Sequence changes in a minibinder against sirohydrochlorin cobaltochelatase

The target was bacterial sirohydrochlorin cobaltochelatase.

Target sequence: MKTAILLMAHGSRIPEANDAVREIAAMVKEMTGFEIVEVSFREQHLPDIQQGIDACVAQGAERVLLMPYFLFVGAHVQEDLPEEMAEARTRYPAVEFAMGGHLGVHRKLAEVAADRIAEALAATGWR

Starting binder: QTPAEIRAELAEAAERVRRERARRGEGARSGILTPLERRANQVRLKLRRALFKEGRLPEAVEVSAQYSWLLQ

Modelled complex:
């Protein structure tokens, strides 16, 4: 069965910030080997989650794994994501949908932060 | 605020978007909504949430379909 990955991010009015999420998705696709890795954005940013699901199904996905690309999940997101999946199940009853975990606490995220700190300190010339 | 009241607000907000698009001759730009489009989409999401809270999933799906053009 063909499985698609849909990364769901908050989104930004700044196009470059949304492009950064697409760059991450390209890395995830390369690292995981999934043929279909799509990006969507929450609320007021396009493509929205339903549009991202549409793109996955249009590519022949029979399963869609919804992956929250958030550091943390607040109350609004906790309510919104199950509702998005319920709508998708209604629209695509033959497609299987599942929700994965958000980024959360992970040593690799702390390592990225440490790298950025080192870069910033080098640029300041402090010490 | 009731779903019926929000639906009336949505119809009004969507009509303003239709007039705006008629004047400029185009739909939503890729990834970018105008202020009127954002307001209409905000009301749409509010209605969708209200319908979900009342267990009215088929109606929420219908609203999404009826107003999908806002995002196009």
């Amino acid at each position: 069965m063909k499985t698609a990955i849909l990364l769901m991010a908050h989104g930004s009015r700044i196009p470059e910030a949304n492009d950064a999420v697409r760059e991450i998705a390209a890395m995830v696709k390369e690292m995981t080997g999934f043929e279909i890795v799509e990006v969507s954005f929450r609320e007021q940013h396009l493509p929205d989650i339903q549009q991202g699901i549409d793109a996955c199904v249009a590519q022949g996905a029979e399963r869609v794994l919804l992956m929250p690309y958030f550091l943390f999940v607040g109350a609004h997101v906790q309510e919104d994501l199950p509702e998005e999946m319920a709508e998708a199940r209604t629209r695509y009853p033959a497609v299987e949908f599942a929700m994965g975990g958000h980024l959360g606490v992970h040593r690799k995220l702390a390592e990225v932060a440490a790298d950025r700190i080192a870069e910033a300190l080098a640029a300041t010339g402090w010490r | 605020q009731t779903p019926a009241e929000i639906r009336a607000e949505l119809a009004e907000a969507a009509e303003r978007v239709r007039r705006e698009r008629a004047r400029r001759g185009e739909g939503a730009r890729s990834g970018i909504l105008t202020p009127l489009e954002r307001r209409a989409n905000q009301v749409r999401l509010k209605l969708r949430r209200a319908l979900f809270k009342e267990g009215r999933l088929p109606e929420a799906v219908e609203v999404s379909a009826q107003y999908s053009w806002l995002l196009q």

All structures and binding effects here came from computational prediction, not laboratory measurement.

1. N41A was flagged for a large predicted loss of affinity. Asn41, in the binder's second helix, had hydrogen-bonded to the target's Gln44 and the backbone of its Glu43. Alanine's side chain can do neither, which probably explains why the variant found no reliable placement. The starting design remained the incumbent.

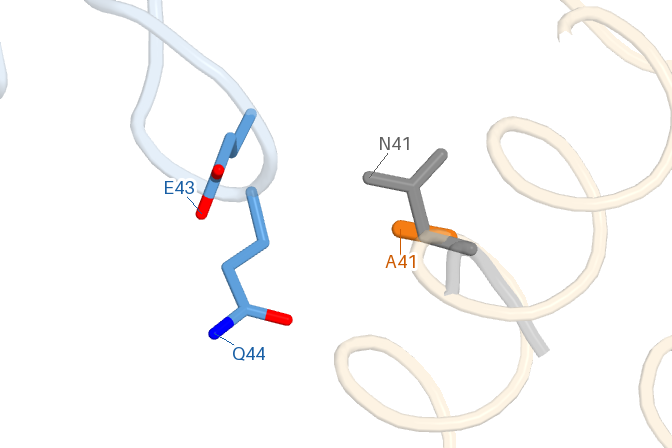
N41A beside the target's Glu43 and Gln44, with the old side chain gray, the new one orange and target residues blue. Each close-up shows one of several predicted models, with close polar atoms joined by dashes; some don't hold up in repeat predictions, and the text doesn't count them.

2. L71D loosened the modelled grip sharply, leaving no dependable binding geometry, and was dropped. Leu71, in the binder's third helix, had rested against the target's Leu46 while its backbone hydrogen-bonded to the target's Gln51. Aspartate presumably suited that greasy contact poorly and may have been repelled by the target's nearby Asp48.

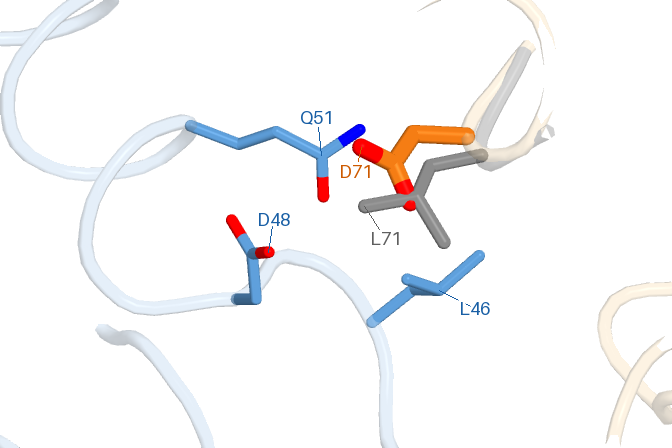
L71D laid onto the earlier design's pose, near the target's Leu46, Asp48 and Gln51.

3. The binder with L33A was predicted to fall far short of the incumbent. Leu33, in a binder loop, had made a hydrophobic contact with the target's Leu46. Alanine was probably too short to preserve it, and no convincing complex emerged. Leucine stayed.

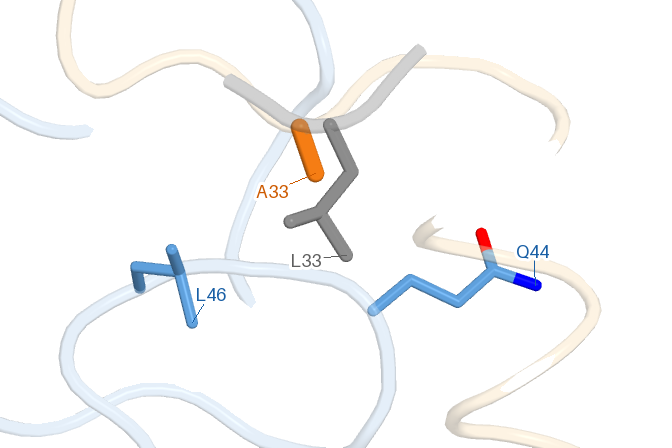
L33A with the target's Gln44 and Leu46.

4. R48E drew a flag for a major drop in computed affinity and was discarded. Arg48, in the binder's second helix, had formed salt bridges with the target's Glu84 and Glu87 and a hydrogen bond to the backbone of its Glu83. Reversing the charge likely turned attraction into repulsion, and the variant could not be placed reliably.

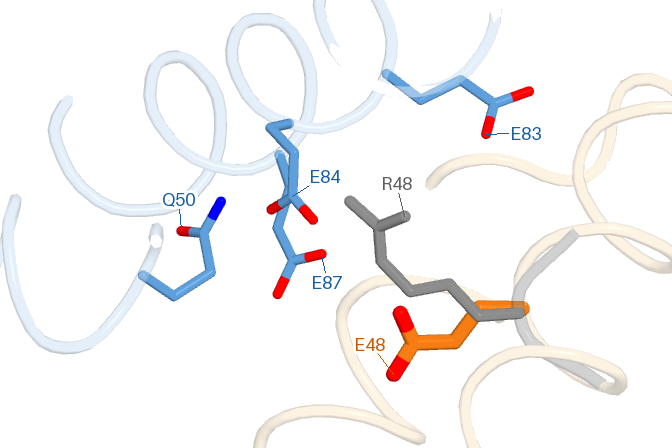
R48E superimposed on the earlier pose, with the target's Glu83, Glu84 and Glu87.

5. With Q42N, the predicted grip neither tightened nor loosened. Gln42, in the binder's second helix, had only grazed the target's Gln44, whereas the shorter asparagine hydrogen-bonded to it. The binder's Leu33 also picked up the target's Gln44, and its Phe52 reached the target's Ala86. These additions brought no evident benefit, so the incumbent stood.

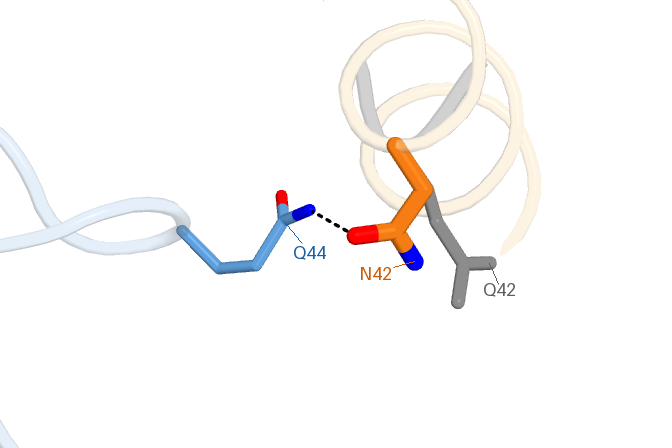
Q42N next to the target's Gln44.

6. The R38N binder was predicted to outbind the incumbent by a wide margin, and replaced it. Arg38, in the binder's second helix, had hydrogen-bonded with the target's Gln44 but also pressed against its positively charged Arg13. Asparagine simply lay against Gln44, while the binder's loop gained contacts: Gly31 made a backbone-to-backbone hydrogen bond with the target's Leu46, and Ile32 settled against the target's Gln44 and His45.

   Relieving the charge repulsion and seating the loop plausibly outweighed the losses. Besides the old arginine's hydrogen bonds, these were the binder's Asn41 bond to the target's Gln44, its Leu45 contact with Glu43 and its Arg48 bond to the Glu83 backbone.

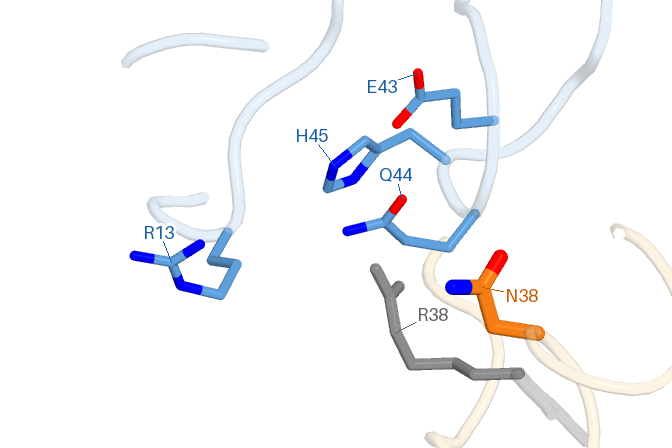
R38N among the target's Arg13, Glu43, Gln44 and His45.

7. L33S was flagged for a steep loss of predicted affinity and rejected. The binder's Leu33 now lay against the target's Gln44 and Leu46, with a backbone-to-backbone hydrogen bond to Gln44. Serine could in principle keep that bond, yet gave no trustworthy complex. As with alanine, the missing hydrophobic bulk was the likely cause.

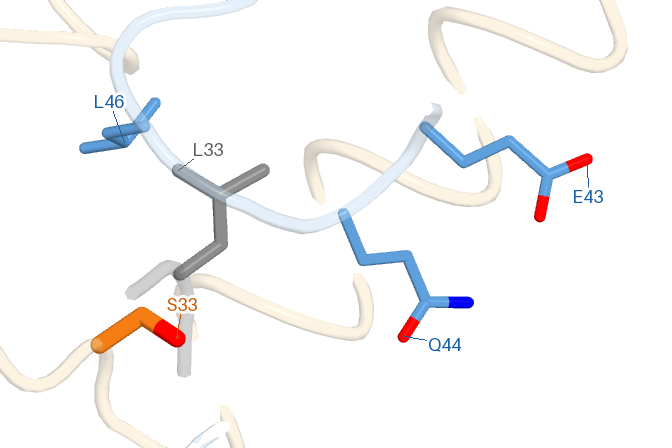
L33S near the target's Glu43, Gln44 and Leu46.

8. I32F loosened the computed grip, so isoleucine stayed. At this binder loop position, both residues touched the target's Arg13, Gln44 and His45, and the variant even added a hydrogen bond from the binder's Asn38 to Gln44. The contacts did not explain the decline, though the flat ring may have fitted less well than a branched chain.

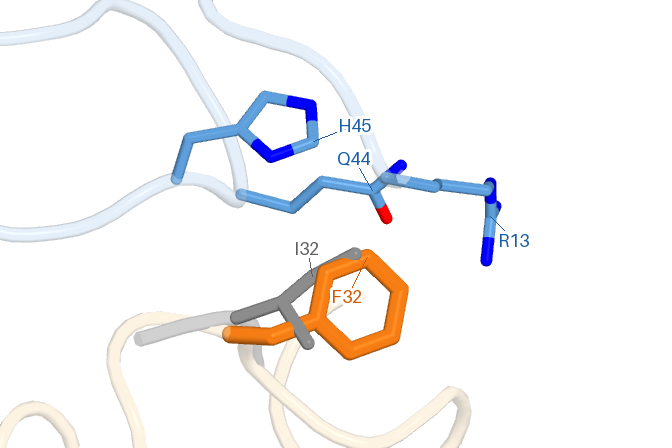
I32F with the target's Arg13, Gln44 and His45.

9. The binder with L57Y was expected to underperform the incumbent badly and was set aside. Leu57, in the binder's third helix, had only brushed the target's Ala86 and Thr90, so there was little contact to lose. The variant's lack of a credible docking arrangement might instead reflect a bulky ring crowding the interface or disturbing the binder's own helices.

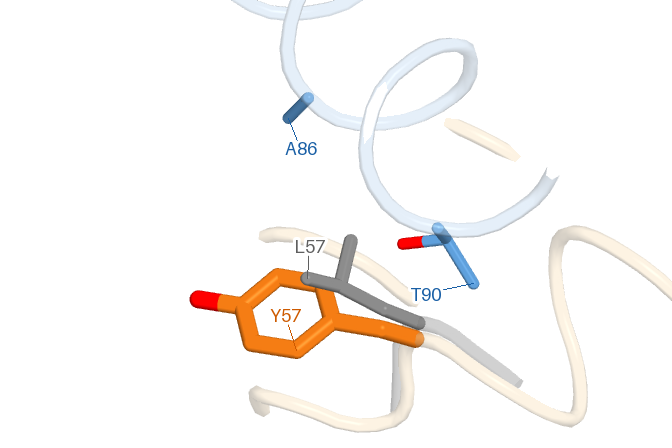
L57Y beside the target's Ala86 and Thr90.

10. L51A earned a flag for a large predicted affinity gain and was carried forward. Neither residue at this position in the binder's second helix touched the target consistently, so the effect was presumably indirect. The binder's Arg48 gained a salt bridge with the target's Glu83 and nestled against Glu83 and Glu87. Meanwhile, the binder's Ser64 lost its hydrogen bond to Glu87, and its Leu71 left the target's Leu46. The smaller side chain may have let the helices settle so that Arg48 fitted the acidic patch better.

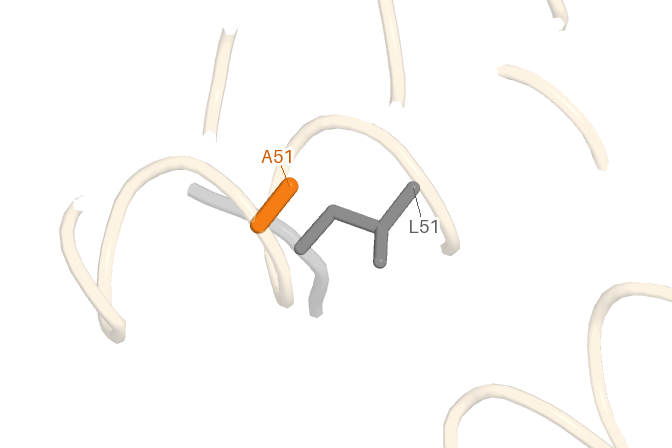
L51A on the binder, with no target residue close enough to be drawn.

11. S64M tightened the modelled grip and became part of the incumbent. In the binder's third helix, methionine merely skimmed the target's Glu87, as serine had. Elsewhere, the binder's Phe52 gained contact with the target's Pro82, while its Leu71 stopped leaning on the target's Gln51. Methionine favors helices more than serine does and may have steadied the binder, but the contacts offered no direct explanation.

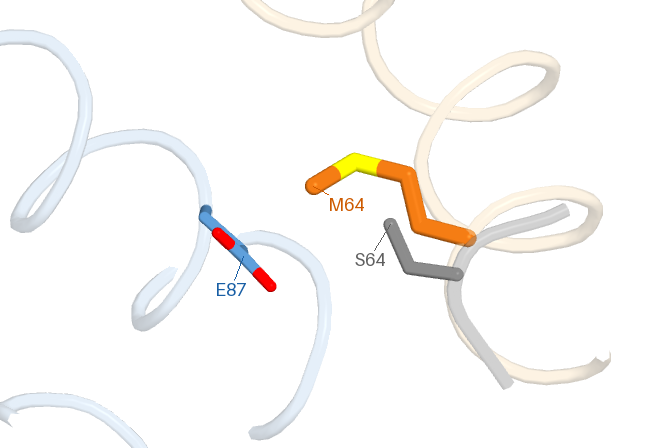
S64M near the target's Glu87.

12. The R49F binder trailed far behind the incumbent in predicted binding and was not kept. Arg49, in the binder's second helix, had formed salt bridges with the target's Glu79, Asp80 and Glu83 while lying along Glu83. Phenylalanine offers bulk without charge, which probably left those carboxylates without a partner. No reliable bound arrangement was found.

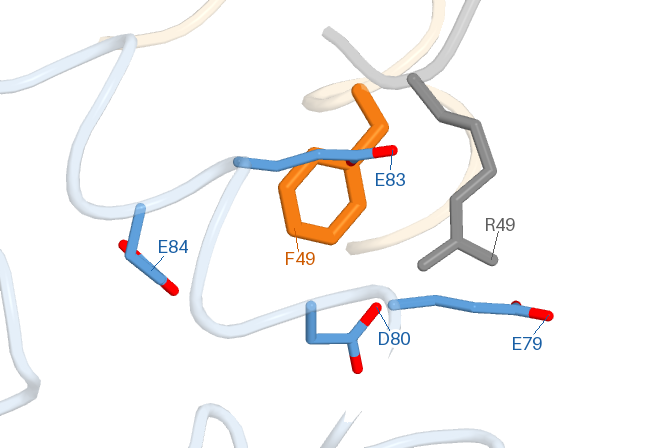
R49F facing the target's Glu79, Asp80, Glu83 and Glu84.

13. L71V was flagged as making no real difference to computed affinity, and leucine remained. By now the binder's Leu71 held the target's Gln51 only through a backbone hydrogen bond, which valine preserved. A smaller hydrophobic residue thus seemed acceptable here, although aspartate had fared poorly in the starting design.

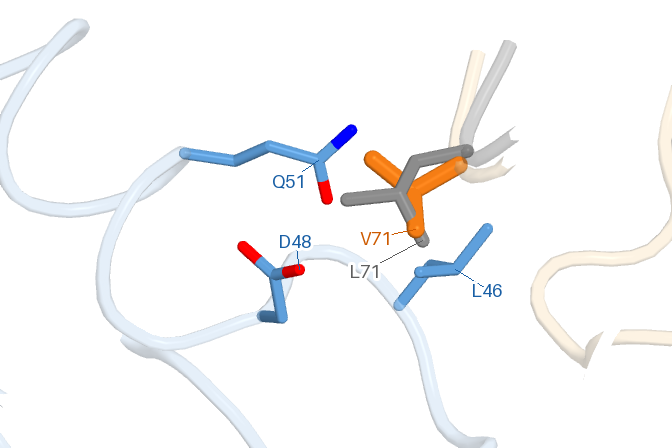
L71V with the target's Leu46, Asp48 and Gln51.

14. L57M left the predicted grip about the same and was not adopted. The binder's Leu57 now sat against the target's Ala86, and methionine kept that contact while also reaching the target's Glu87. Taken with the tyrosine result, this suggested room for a flexible hydrophobic chain but not for a large, rigid ring.

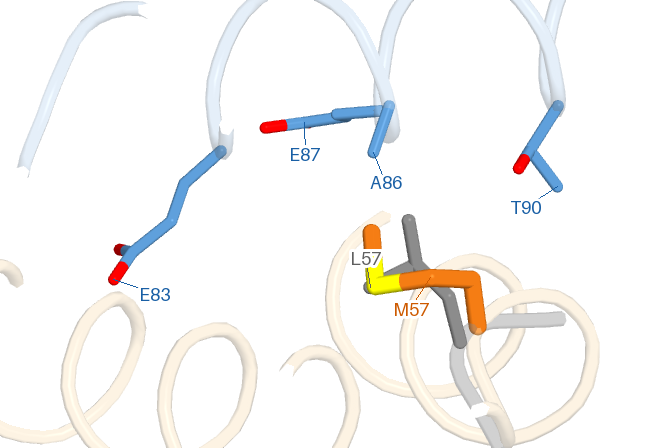
L57M beside the target's Glu83, Ala86, Glu87 and Thr90.

15. The binder with R48L was predicted to bind far more weakly than the incumbent and was rejected. The binder's Arg48 had both rested against and formed salt bridges with the target's Glu83, Glu84 and Glu87. Leucine could mimic part of arginine's hydrocarbon stem but not its charge. The absence of a dependable complex suggested that nonpolar contact alone was insufficient.

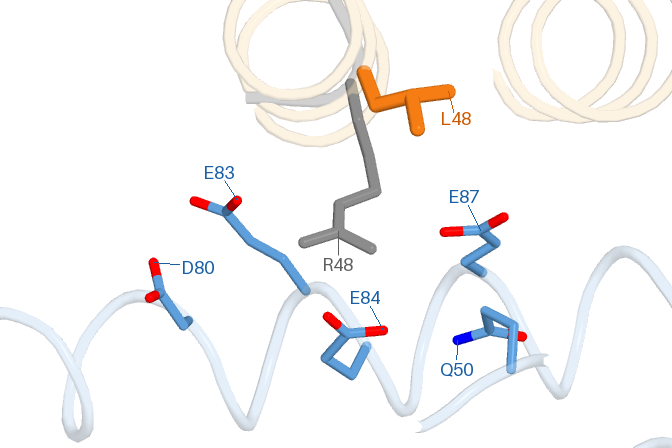
R48L overlaid on the earlier pose, with the target's Asp80, Glu83, Glu84 and Glu87.

16. R48D raised a flag for a severe loss of modelled affinity, so arginine stayed. The binder's salt bridges to the target's Glu83, Glu84 and Glu87 were no longer possible, and the variant had no convincing placement. Like glutamate before it, aspartate presumably pushed against the very patch that arginine attracted.

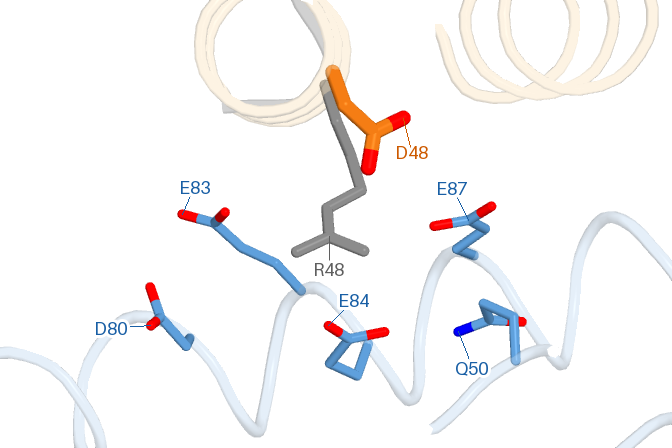
R48D laid onto the earlier pose, near the target's Asp80, Glu83, Glu84 and Glu87.

17. R48K loosened the predicted grip, though less than the other changes at this position, and was also dropped. The binder's lysine kept the salt bridges to the target's Glu84 and Glu87 and still lay along Glu87, but it lost Glu83 and the snug fit against Glu84. The binder's Leu71 regained its side-on contact with the target's Gln51. Positive charge apparently preserved the binding mode, while arginine's broader guanidinium group spanned the patch better.

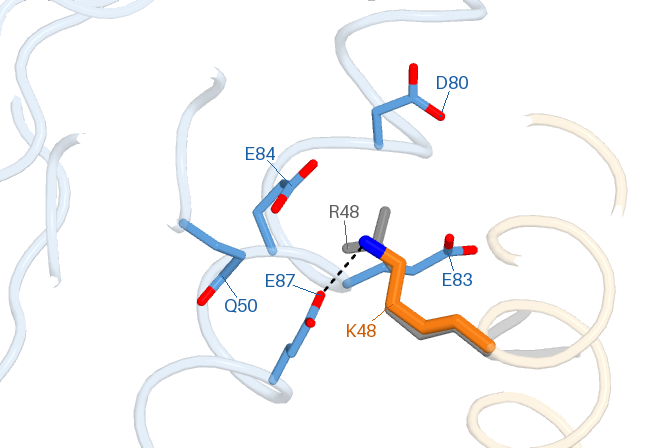
R48K with the target's Asp80, Glu83, Glu84 and Glu87.

18. The L33R binder was computed to underperform the incumbent by a large margin and was not retained. Arginine kept the binder loop's contacts with the target's Gln44 and Leu46, including the backbone bond, and added a salt bridge to the target's Asp48 and a hydrogen bond to its Glu43 backbone. The binder's Arg44 also paired with the target's Glu87 and its Leu71 touched Gln51, while its Phe52 lost the target's Pro82. These contacts did not account for so large a decline. One possibility is that partly burying a charge at a leucine-sized hydrophobic site cost more than the new bonds returned.

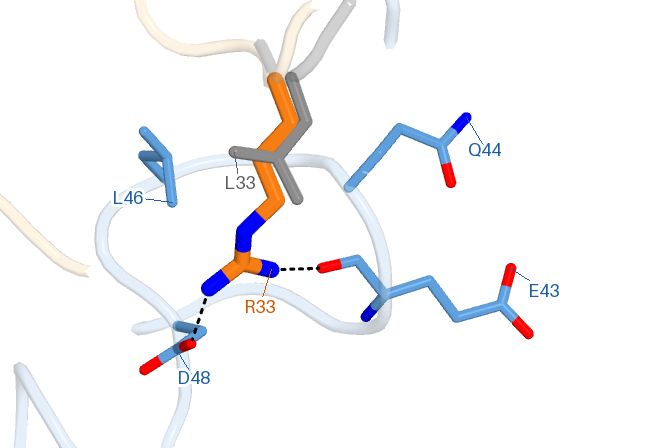
L33R among the target's Glu43, Gln44, Leu46 and Asp48.

The best design overall carried R38N, L51A and S64M. It was predicted to bind far better than the starting binder, and its interface was modelled with confidence.

Final binder: QTPAEIRAELAEAAERVRRERARRGEGARSGILTPLENRANQVRLKLRRAAFKEGRLPEAVEVMAQYSWLLQ

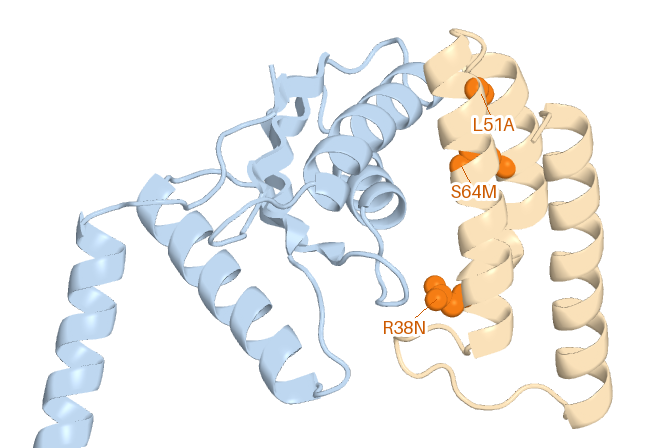
The whole final complex, with the target pale blue, the binder pale orange and the side chains that differ from the start as orange spheres.

For this target, the predictions favored a binder that engages both an acidic helical surface and a neighboring loop. Against the acidic surface, they favored arginine at binder position 48, facing Glu83, Glu84 and Glu87, and at 49, facing Glu79, Asp80 and Glu83. The acidic and hydrophobic replacements tried there were strongly disfavored, and lysine at 48 was only a partial substitute. Alongside, the binder's Phe52, Leu57, Pro58 and Val61 covered the target's Pro82, Ala86, Thr90 and adjoining residues. Of these, only position 57 was varied, and it accepted methionine but not tyrosine.

Against the target's loop from Gln44 to Leu46, the predictions favored backbone hydrogen bonds from the binder's Gly31 and Leu33, isoleucine over phenylalanine at 32, and leucine over small or charged residues at 33. At binder position 38, neutral asparagine was much preferred to an arginine beside the target's Arg13. Asn41 mattered in the starting binder, although it was not among the final contacts, and position 71 tolerated valine where aspartate had been disfavored. Finally, the predictions favored alanine at 51 and methionine at 64, both with little or no target contact, while extra contacts alone were no assurance of better modelled binding.